Engineer: Our target is a CdiI immunity protein domain-containing protein from Nocardioides, and the binder is an antibody Fv.

The target sequence is: MTAASEAEWPALWHLMGAYLHQDFDAFGTIDENIDLFVVDSPDLAPALPSEIDRALRALPTEAALEAFVDDLGCQVRAPDNLTYREWLTRIADRVRAATA

The starting design is: VH: DVQLQESGPSLVKPSQTLSLTCSVTGDSITDRLWSWIRKFPGNRLEYMGYVINDRFTFYNPSLKSRISITRDTSKNQYYLDLNSVTTEDTATYYCANASGVYWGQGTLVTVSA VL: DIVLTQSPATLSVTPGNSVSLSCRASQSVLSRLHWYQQKSHESPRLLIKFASESISGIPSRFSGSGSGTDFTLSINSVETEDFGMYFCQQRYTKLSTFGGGTKLEIK

This is the structural model for those sequences.
Amino acid sequence: MTAASEAEWPALWHLMGAYLHQDFDAFGTIDENIDLFVVDSPDLAPALPSEIDRALRALPTEAALEAFVDDLGCQVRAPDNLTYREWLTRIADRVRAATA
Amino acid sequence: DVQLQESGPSLVKPSQTLSLTCSVTGDSITDRLWSWIRKFPGNRLEYMGYVINDRFTFYNPSLKSRISITRDTSKNQYYLDLNSVTTEDTATYYCANASGVYWGQGTLVTVSA
Amino acid sequence: DIVLTQSPATLSVTPGNSVSLSCRASQSVLSRLHWYQQKSHESPRLLIKFASESISGIPSRFSGSGSGTDFTLSINSVETEDFGMYFCQQRYTKLSTFGGGTKLEIK
């Protein structure tokens, strides 16, 4: 897989590149920006958990996940107390709950 | 100290393209969201859109077929192009950052035959 | 689009008195509502962000409250420099919208 692209990863591409940028705090916390993505992107947000699940299966190491997230355009690092696997899992859970 | 300044024509004829520049000093435009907002006669404010980075922009759906917001990081400028203007596009145009802390002074653009 | 309805349209006040300005949203915007002042021939000036958070350099007489659909900007002891237009803005959805404004004028 492993090259980040909008065609293959449309929900992750938009979340990471358009919401988790360096100016995210103009809109709120990181979690509030994820919530904004859900509100703004009703056609994309429901697919985000499945995209994350697929990425976690395809990329077995933290280094691979970090590189993938960087390639998606994310300007935000995983919180200090979380691995990228844990962080992406929490994002998927948050979006799944918000789109249920 | 961040400053924004709009520049461009003050008079545009109907059917032409309105083109404005926002020049930013005191910070790099690569790390912020930059917006265009206009104020119509009668004090109605309308959010036109913003440029996030080289991949993403957002445009007000009411303007989507006519609007383009772009940037040039080497000049530290971003731009508004609004195509096919009518007299209803007469407004004061502002550039601003996403948080609303920094605004340009505004430029009145009149669309008239 | 989220419609923001500001009331009253005009508010006349004697300097030294306190006022409250209302902004009502057509649906919940949580706390993602912001307040601006705009004087004649000037650009908007951010007063309050996220319903109630203060902005550096803004006098403490300005405060905000509310969440969901009902929001209030309070100005304690209005000063002559405070006269002008006041707008609320929501940034809850990608398409941000503004209220129609309240004009604060001298009584």
């Amino acid at each position: 897989m492993t090259a980040a692209s909008e065609a293959e990863w449309p929900a992750l591409w938009h979340l990471m590149g358009a919401y988790l940028h360096q100016d995210f705090d103009a809109f709120g916390t990181i979690d509030e920006n994820i919530d904004l993505f859900v509100v703004d992107s009703p056609d994309l947000a429901p697919a985000l958990p499945s995209e994350i699940d697929r990425a976690l299966r395809a990329l077995p190491t933290e280094a691979a996940l970090e590189a993938f997230v960087d390639d998606l355009g994310c300007q935000v690092r995983a919180p200090d107390n979380l691995t990228y696997r844990e962080w992406l899992t929490r994002i998927a859970d948050r979006v799944r709950a918000a789109t249920a | 100290d961040v400053q924004l300044q709009e520049s461009g024509p003050s008079l545009v004829k109907p059917s032409q393209t309105l083109s404005l520049t926002c020049s930013v000093t005191g910070d790099s435009i690569t790390d912020r969201l930059w917006s265009w907002i206009r104020k119509f006669p009668g004090n109605r404010l309308e959010y036109m859109g913003y440029v996030i980075n080289d991949r993403f922009t957002f445009y007000n759906p009411s303007l989507k077929s006519r609007i383009s917001i772009t940037r040039d990081t080497s000049k530290n400028q971003y731009y508004l192009d609004l195509n096919s203007v009518t007299t209803e596009d007469t407004a004061t145009y502002y550039c601003a950052n996403a948080s609303g802390v920094y605004w340009g002074q505004g430029t009145l653009v009149t669309v008239s035959a | 689009d989220i419609v923001l309805t500001q009331s009253p349209a005009t508010l006349s006040v004697t300097p030294g008195n306190s006022v409250s300005l209302s902004c009502r949203a057509s649906q919940s915007v949580l706390s993602r509502l912001h307040w601006y002042q705009q004087k004649s021939h000037e650009s908007p000036r951010l007063l309050i962000k996220f319903a109630s958070e203060s902005i550096s350099g803004i006098p403490s007489r300005f405060s905000g409250s509310g969440s969901g659909t009902d929001f209030t900007l309070s100005i304690n002891s209005v000063e002559t420099e405070d006269f002008g237009m006041y707008f609320c803005q929501q940034r809850y959805t990608k398409l941000s919208t503004f209220g129609g404004g309240t004009k604060l004028e001298i009584k």

How does it sit?

Analyst: The structures and every rise or fall in binding come from computation, with no measurement to confirm them. Numbering is sequential along each chain.

In CDR-H1, heavy Arg32 and Leu33 meet the target stretch bearing His21, Asp23 and Phe27. In CDR-H2, heavy Ile52 rests against target Ala18 and His21, while heavy Phe56 covers a target helix at Trp13, His14, Gly17 and Ala18. Light Phe50 lies against target Phe27 and Gly28, and CDR-L3 reaches target Val39 and Asp40.

Engineer: What happens with heavy arginine 32 to histidine plus light lysine 94 to isoleucine?

Analyst: Computed binding goes up, and this mutant becomes the baseline. Where arginine leans on target Asp23, heavy His32 also hydrogen bonds to it and adds a backbone hydrogen bond with target Gln22. In CDR-L3, light Ile94 gives up a backbone hydrogen bond with target Asp40 but stays against it and reaches target Tyr19. A compact polar group may suit the aspartate, and a hydrophobic one the tyrosine ring, but neither substitution can take sole credit.

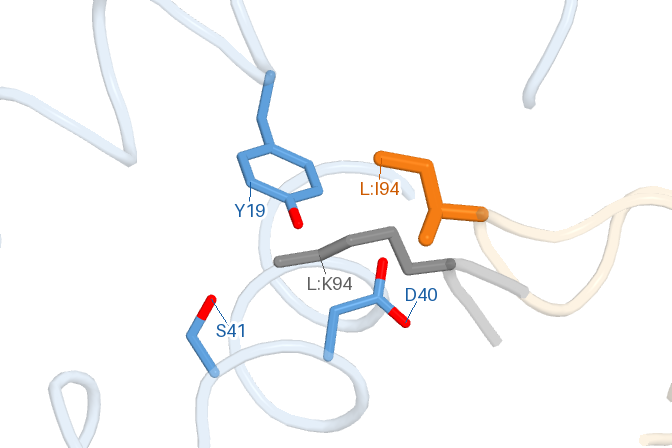
Light lysine 94 to isoleucine, with the old side chain gray, the new one orange, and target Tyr19, Asp40 and Ser41 blue. Throughout, dashed lines are the polar contacts of just the one model drawn; the text counts only contacts that most of the models share.

Engineer: From there, what about heavy histidine 32 to arginine, heavy leucine 33 to arginine and light isoleucine 55 to leucine?

Analyst: The modelled interaction gets weaker. Heavy Arg32 lacks the histidine's hydrogen bonds and only grazes target His21 and Asp23. Heavy Arg33 bonds to the backbone of target Tyr19, but puts a charge beside target His21 and Phe27, where leucine may fit better. Light position 55, in CDR-L2, makes no lasting contact either way.

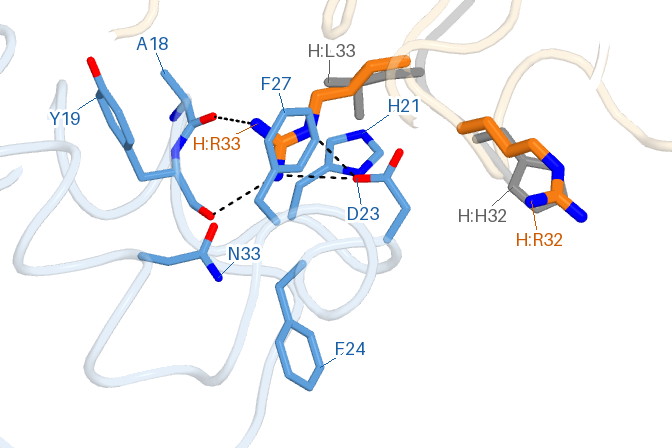
Heavy histidine 32 and leucine 33, each to arginine, near target Tyr19, His21, Asp23 and Phe27.

Engineer: And just heavy histidine 32 to arginine and heavy leucine 33 to arginine?

Analyst: That pair is also disfavored by the calculation, so the drop does not require the light substitution. The histidine's hydrogen bonds vanish again, and a new one from heavy Arg33 to the backbone of target Ala18 apparently fails to compensate.

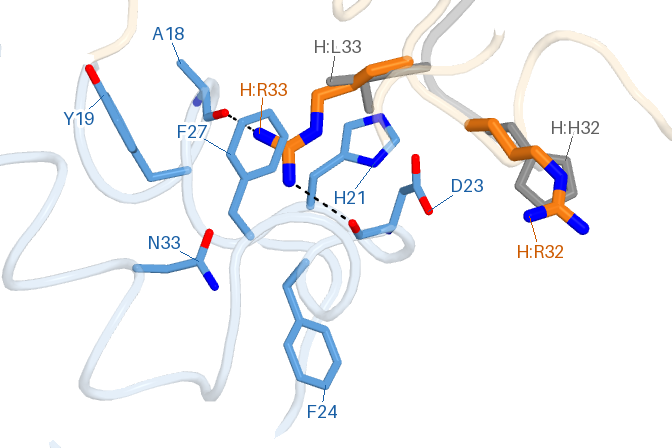
Arginine substitutions at heavy 32 and 33, near target Ala18, His21, Asp23 and Phe27.

Engineer: In the light chain, how about phenylalanine 50 to methionine, tyrosine 92 to valine and isoleucine 94 to histidine?

Analyst: Together they are expected to hurt. Light Met50 loses the ring's contact with target Phe27 and Gly28, while light 92 remains marginal. Light His94 hydrogen bonds to target Asp40 but leaves target Tyr19. The lost nonpolar contact plausibly outweighs the polar gain.

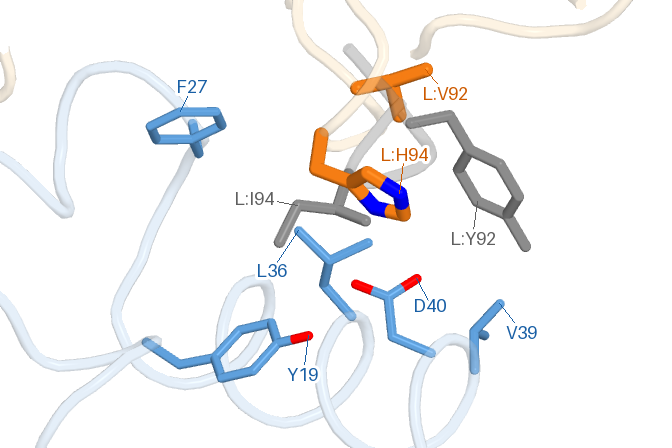
Light isoleucine 94 to histidine and tyrosine 92 to valine, near target Tyr19, Leu36, Val39 and Asp40.

Engineer: What do heavy isoleucine 52 to tyrosine and heavy serine 99 to methionine do?

Analyst: Computed binding goes down sharply. In the baseline, heavy Ile52 fits against target Ala18 and His21, and heavy Ser99, in CDR-H3, against target Ala26. Both replacements are larger, so crowding is possible, but the mutant has no reliable placement to inspect.

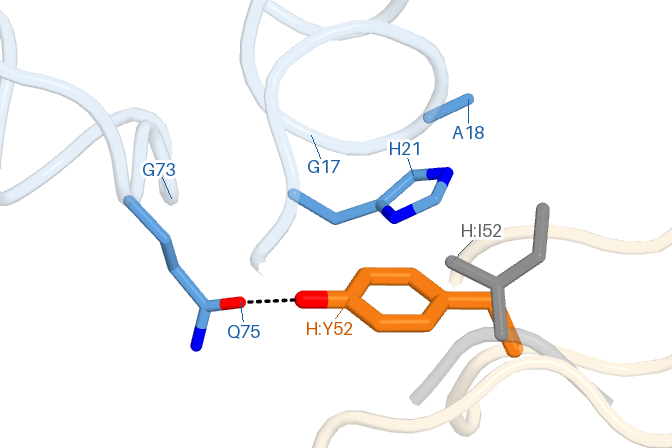
Heavy isoleucine 52 to tyrosine, with target Gly17, Ala18 and His21.

Engineer: Heavy leucine 33 to tryptophan with heavy alanine 98 to glycine?

Analyst: The calculation strongly disfavors it. Both original residues touch target Phe27. A bulky ring and a more flexible CDR-H3 might disturb that fit, though the predicted complex is too uncertain to show how.

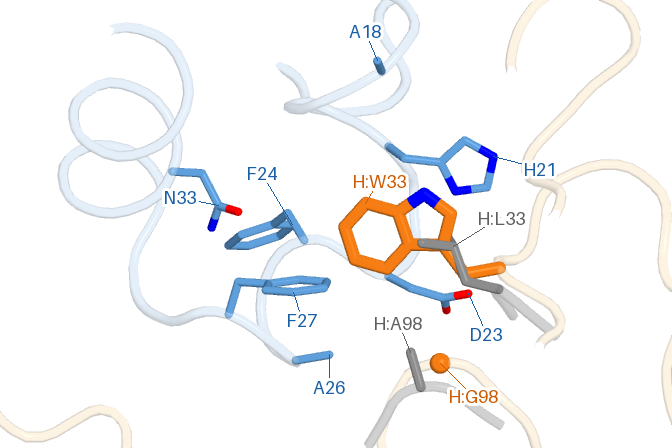
Heavy leucine 33 to tryptophan and alanine 98 to glycine, with target His21, Asp23 and Phe27.

Engineer: What about heavy aspartate 31 to alanine alone?

Analyst: Computed binding is about unchanged, and the baseline stays. Either residue in this CDR-H1 position merely brushes target Gln22, suggesting that the negative charge contributes little in this design.

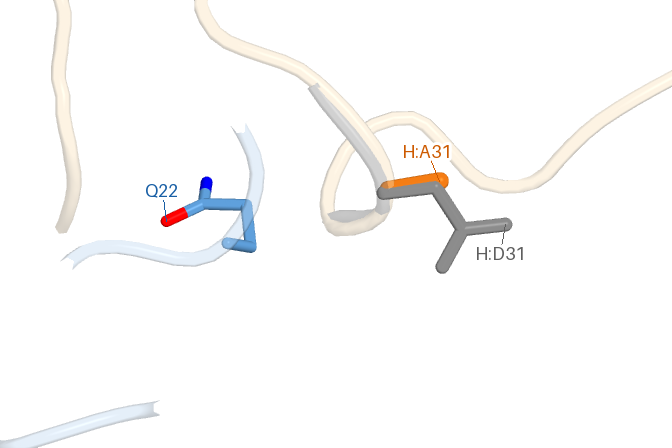
Heavy aspartate 31 to alanine, beside target Gln22.

Engineer: And heavy leucine 33 to tryptophan with heavy tyrosine 50 to leucine?

Analyst: The modelled interaction gets much weaker. Tryptophan keeps leucine's contacts, but heavy Leu50, in CDR-H2, scarcely reaches target Phe27, which the tyrosine rests against. Backbone hydrogen bonds with target Gln22 also disappear. Losing an aromatic partner and nudging CDR-H1 could both contribute.

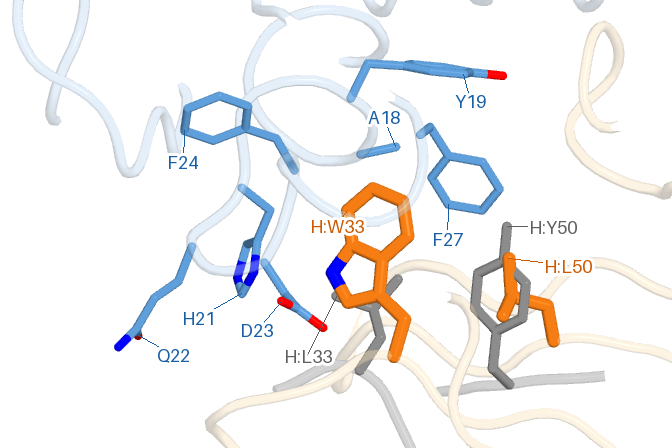
Heavy leucine 33 to tryptophan and tyrosine 50 to leucine, near target His21, Gln22, Asp23 and Phe27.

Engineer: How does heavy isoleucine 52 to serine fare?

Analyst: By itself, it is expected to hurt badly. No dependable bound arrangement emerges. Small, polar serine presumably cannot replace the hydrophobic bulk against target Ala18 and His21.

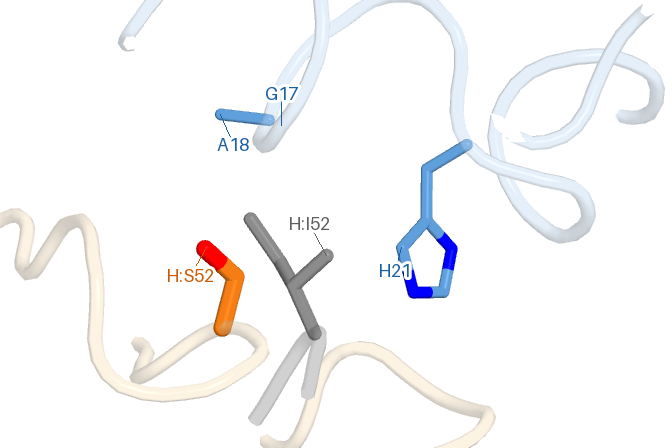
Heavy isoleucine 52 to serine, with target Gly17, Ala18 and His21.

Engineer: What of heavy leucine 33 to tyrosine, heavy serine 99 to glutamate and light phenylalanine 50 to threonine?

Analyst: Computed binding falls steeply. The original residues gather around target Ala26, Phe27 and Gly28, and this mutant changes size and charge there together. Its position on the target is uncertain, so contacts cannot identify the cause.

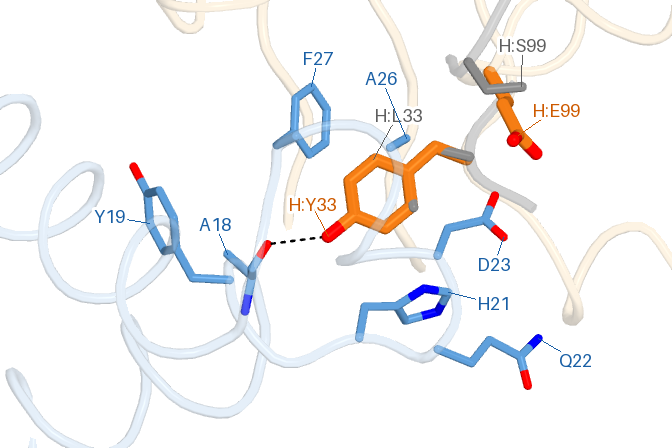
Heavy leucine 33 to tyrosine and serine 99 to glutamate, with target His21, Asp23, Ala26 and Phe27.

Engineer: Heavy aspartate 31 to glutamine, heavy alanine 98 to valine and light phenylalanine 50 to methionine?

Analyst: This mutant is heavily disfavored by the calculation. Heavy Gln31 gains a backbone hydrogen bond with target Gln22, but heavy Thr30 and His32 lose theirs. Heavy Val98 still meets target Phe27, whereas light Met50 keeps only target Gly28. Methionine may be a poor substitute for a flat ring, though its effect is not isolated.

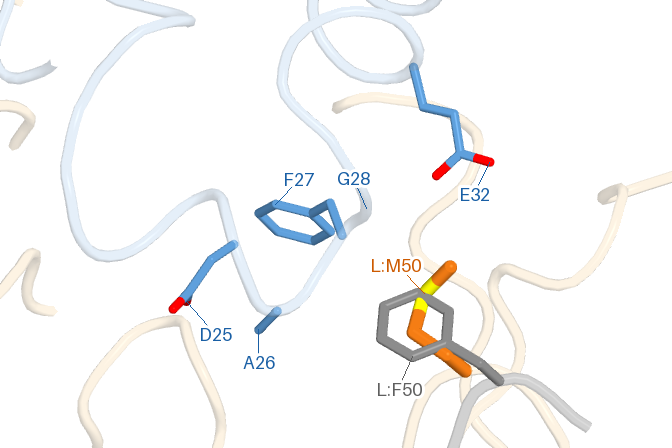
Light phenylalanine 50 to methionine, near target Ala26, Phe27 and Gly28.

Engineer: What does light arginine 32 to lysine do?

Analyst: The modelled interaction gets stronger, making this the baseline. In CDR-L1, the arginine simply lies against target Glu32. Lysine keeps that contact, forms a salt bridge with the glutamate and hydrogen bonds to the backbone of target Phe27. Both side chains are positive, so the gain probably reflects where the shorter one places its charge.

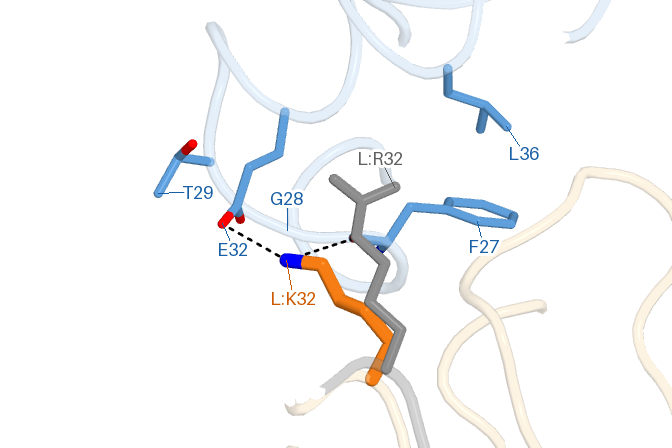
Light arginine 32 to lysine, near target Phe27, Gly28 and Glu32.

Engineer: And heavy phenylalanine 56 to glutamine with light tyrosine 92 to tryptophan?

Analyst: Computed binding goes far down. The mutant cannot be placed with confidence. In the baseline, heavy Phe56 spreads over the target helix from Trp13 to Ala18, while light Tyr92 only skims target Leu36. That makes losing the phenylalanine the likelier cause, without proving it.

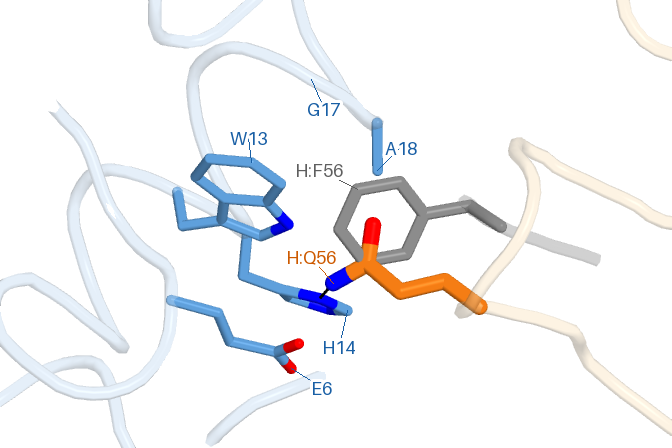
Heavy phenylalanine 56 to glutamine, with target Trp13, His14, Gly17 and Ala18.

Engineer: How about heavy isoleucine 52 to methionine with light phenylalanine 50 to threonine?

Analyst: They are expected to hurt greatly. Heavy Met52 retains target Ala18 and His21 and adds target Phe24, but heavy Phe56 slips off target Trp13 and His14. Light Thr50 loses target Phe27 and Gly28. Either a shifted CDR-H2 or the missing light chain ring could be responsible.

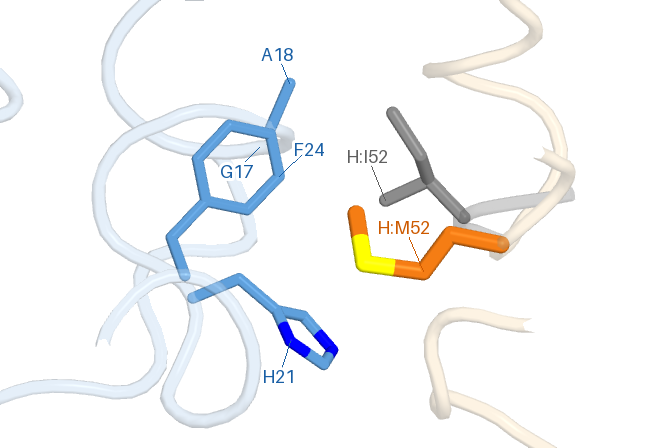
Heavy isoleucine 52 to methionine, near target Ala18, His21 and Phe24.

Engineer: Light arginine 91 to isoleucine and light tyrosine 92 to phenylalanine?

Analyst: The modelled interaction holds roughly level, so the baseline is kept. Light Ile91 loses arginine's hydrogen bond to the backbone of target Ala26 and most of its contact with target Phe27, while light 92 stays peripheral. The contacts do not explain why this costs so little.

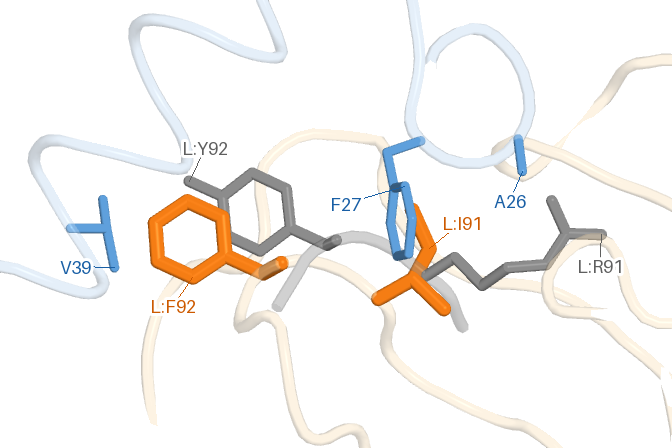
Light arginine 91 to isoleucine and tyrosine 92 to phenylalanine, near target Ala26, Phe27 and Val39.

Engineer: In the heavy chain, what about threonine 30 to serine, isoleucine 52 to leucine and glycine 100 to phenylalanine?

Analyst: The combination is favored by the calculation and becomes the baseline. Heavy Leu52 keeps similar hydrophobic bulk against target Ala18 and His21. Heavy positions 30 and 100 have no persistent target contact before or after. Elsewhere, heavy Asp31 gains a hydrogen bond to target Gln75 and heavy Ala98 meets target Asp23, while heavy Leu33 and Tyr50 lose some contact. The loops may settle differently, but no clear cause stands out.

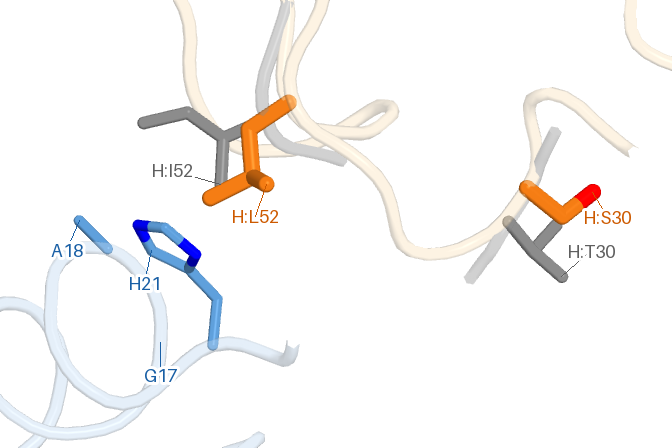
Heavy isoleucine 52 to leucine and threonine 30 to serine, with target Gly17, Ala18 and His21.

Engineer: Which design comes out best overall?

Analyst: That one, with predicted binding far stronger than at the start and a confidently modelled interface. It carries heavy Ser30, His32, Leu52 and Phe100, with light Lys32 and Ile94.

Its sequence is: VH: DVQLQESGPSLVKPSQTLSLTCSVTGDSISDHLWSWIRKFPGNRLEYMGYVLNDRFTFYNPSLKSRISITRDTSKNQYYLDLNSVTTEDTATYYCANASFVYWGQGTLVTVSA VL: DIVLTQSPATLSVTPGNSVSLSCRASQSVLSKLHWYQQKSHESPRLLIKFASESISGIPSRFSGSGSGTDFTLSINSVETEDFGMYFCQQRYTILSTFGGGTKLEIK

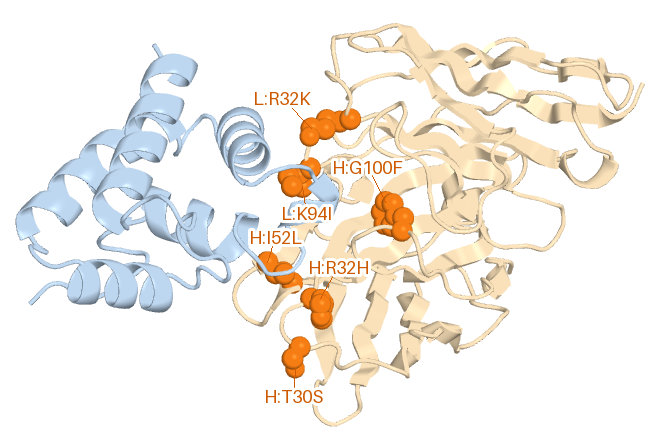
The whole final complex, with the target pale blue, the binder pale orange and side chains that differ from the start as orange spheres.

Engineer: So what does this target want from a binder?

Analyst: The predictions favor close hydrophobic fit supported by well-placed polar groups. The clearest evidence, from single substitutions, is for lysine at light 32, beside target Glu32, and a branched hydrophobic residue over serine at heavy 52, against target Ala18 and His21.

Combined substitutions suggest keeping aromatic rings at heavy 56, over the target helix, and light 50, against target Phe27 and Gly28. They also point to leucine at heavy 33 beside target Phe27, histidine at heavy 32 for target Asp23, and isoleucine at light 94 for target Tyr19. Heavy 31 and light 91 and 92 appear more tolerant.

The predictions argue against a small polar residue at heavy 52 and, less directly, against tyrosine or methionine there, large or charged residues at heavy 33, and removing the rings at heavy 56 or light 50.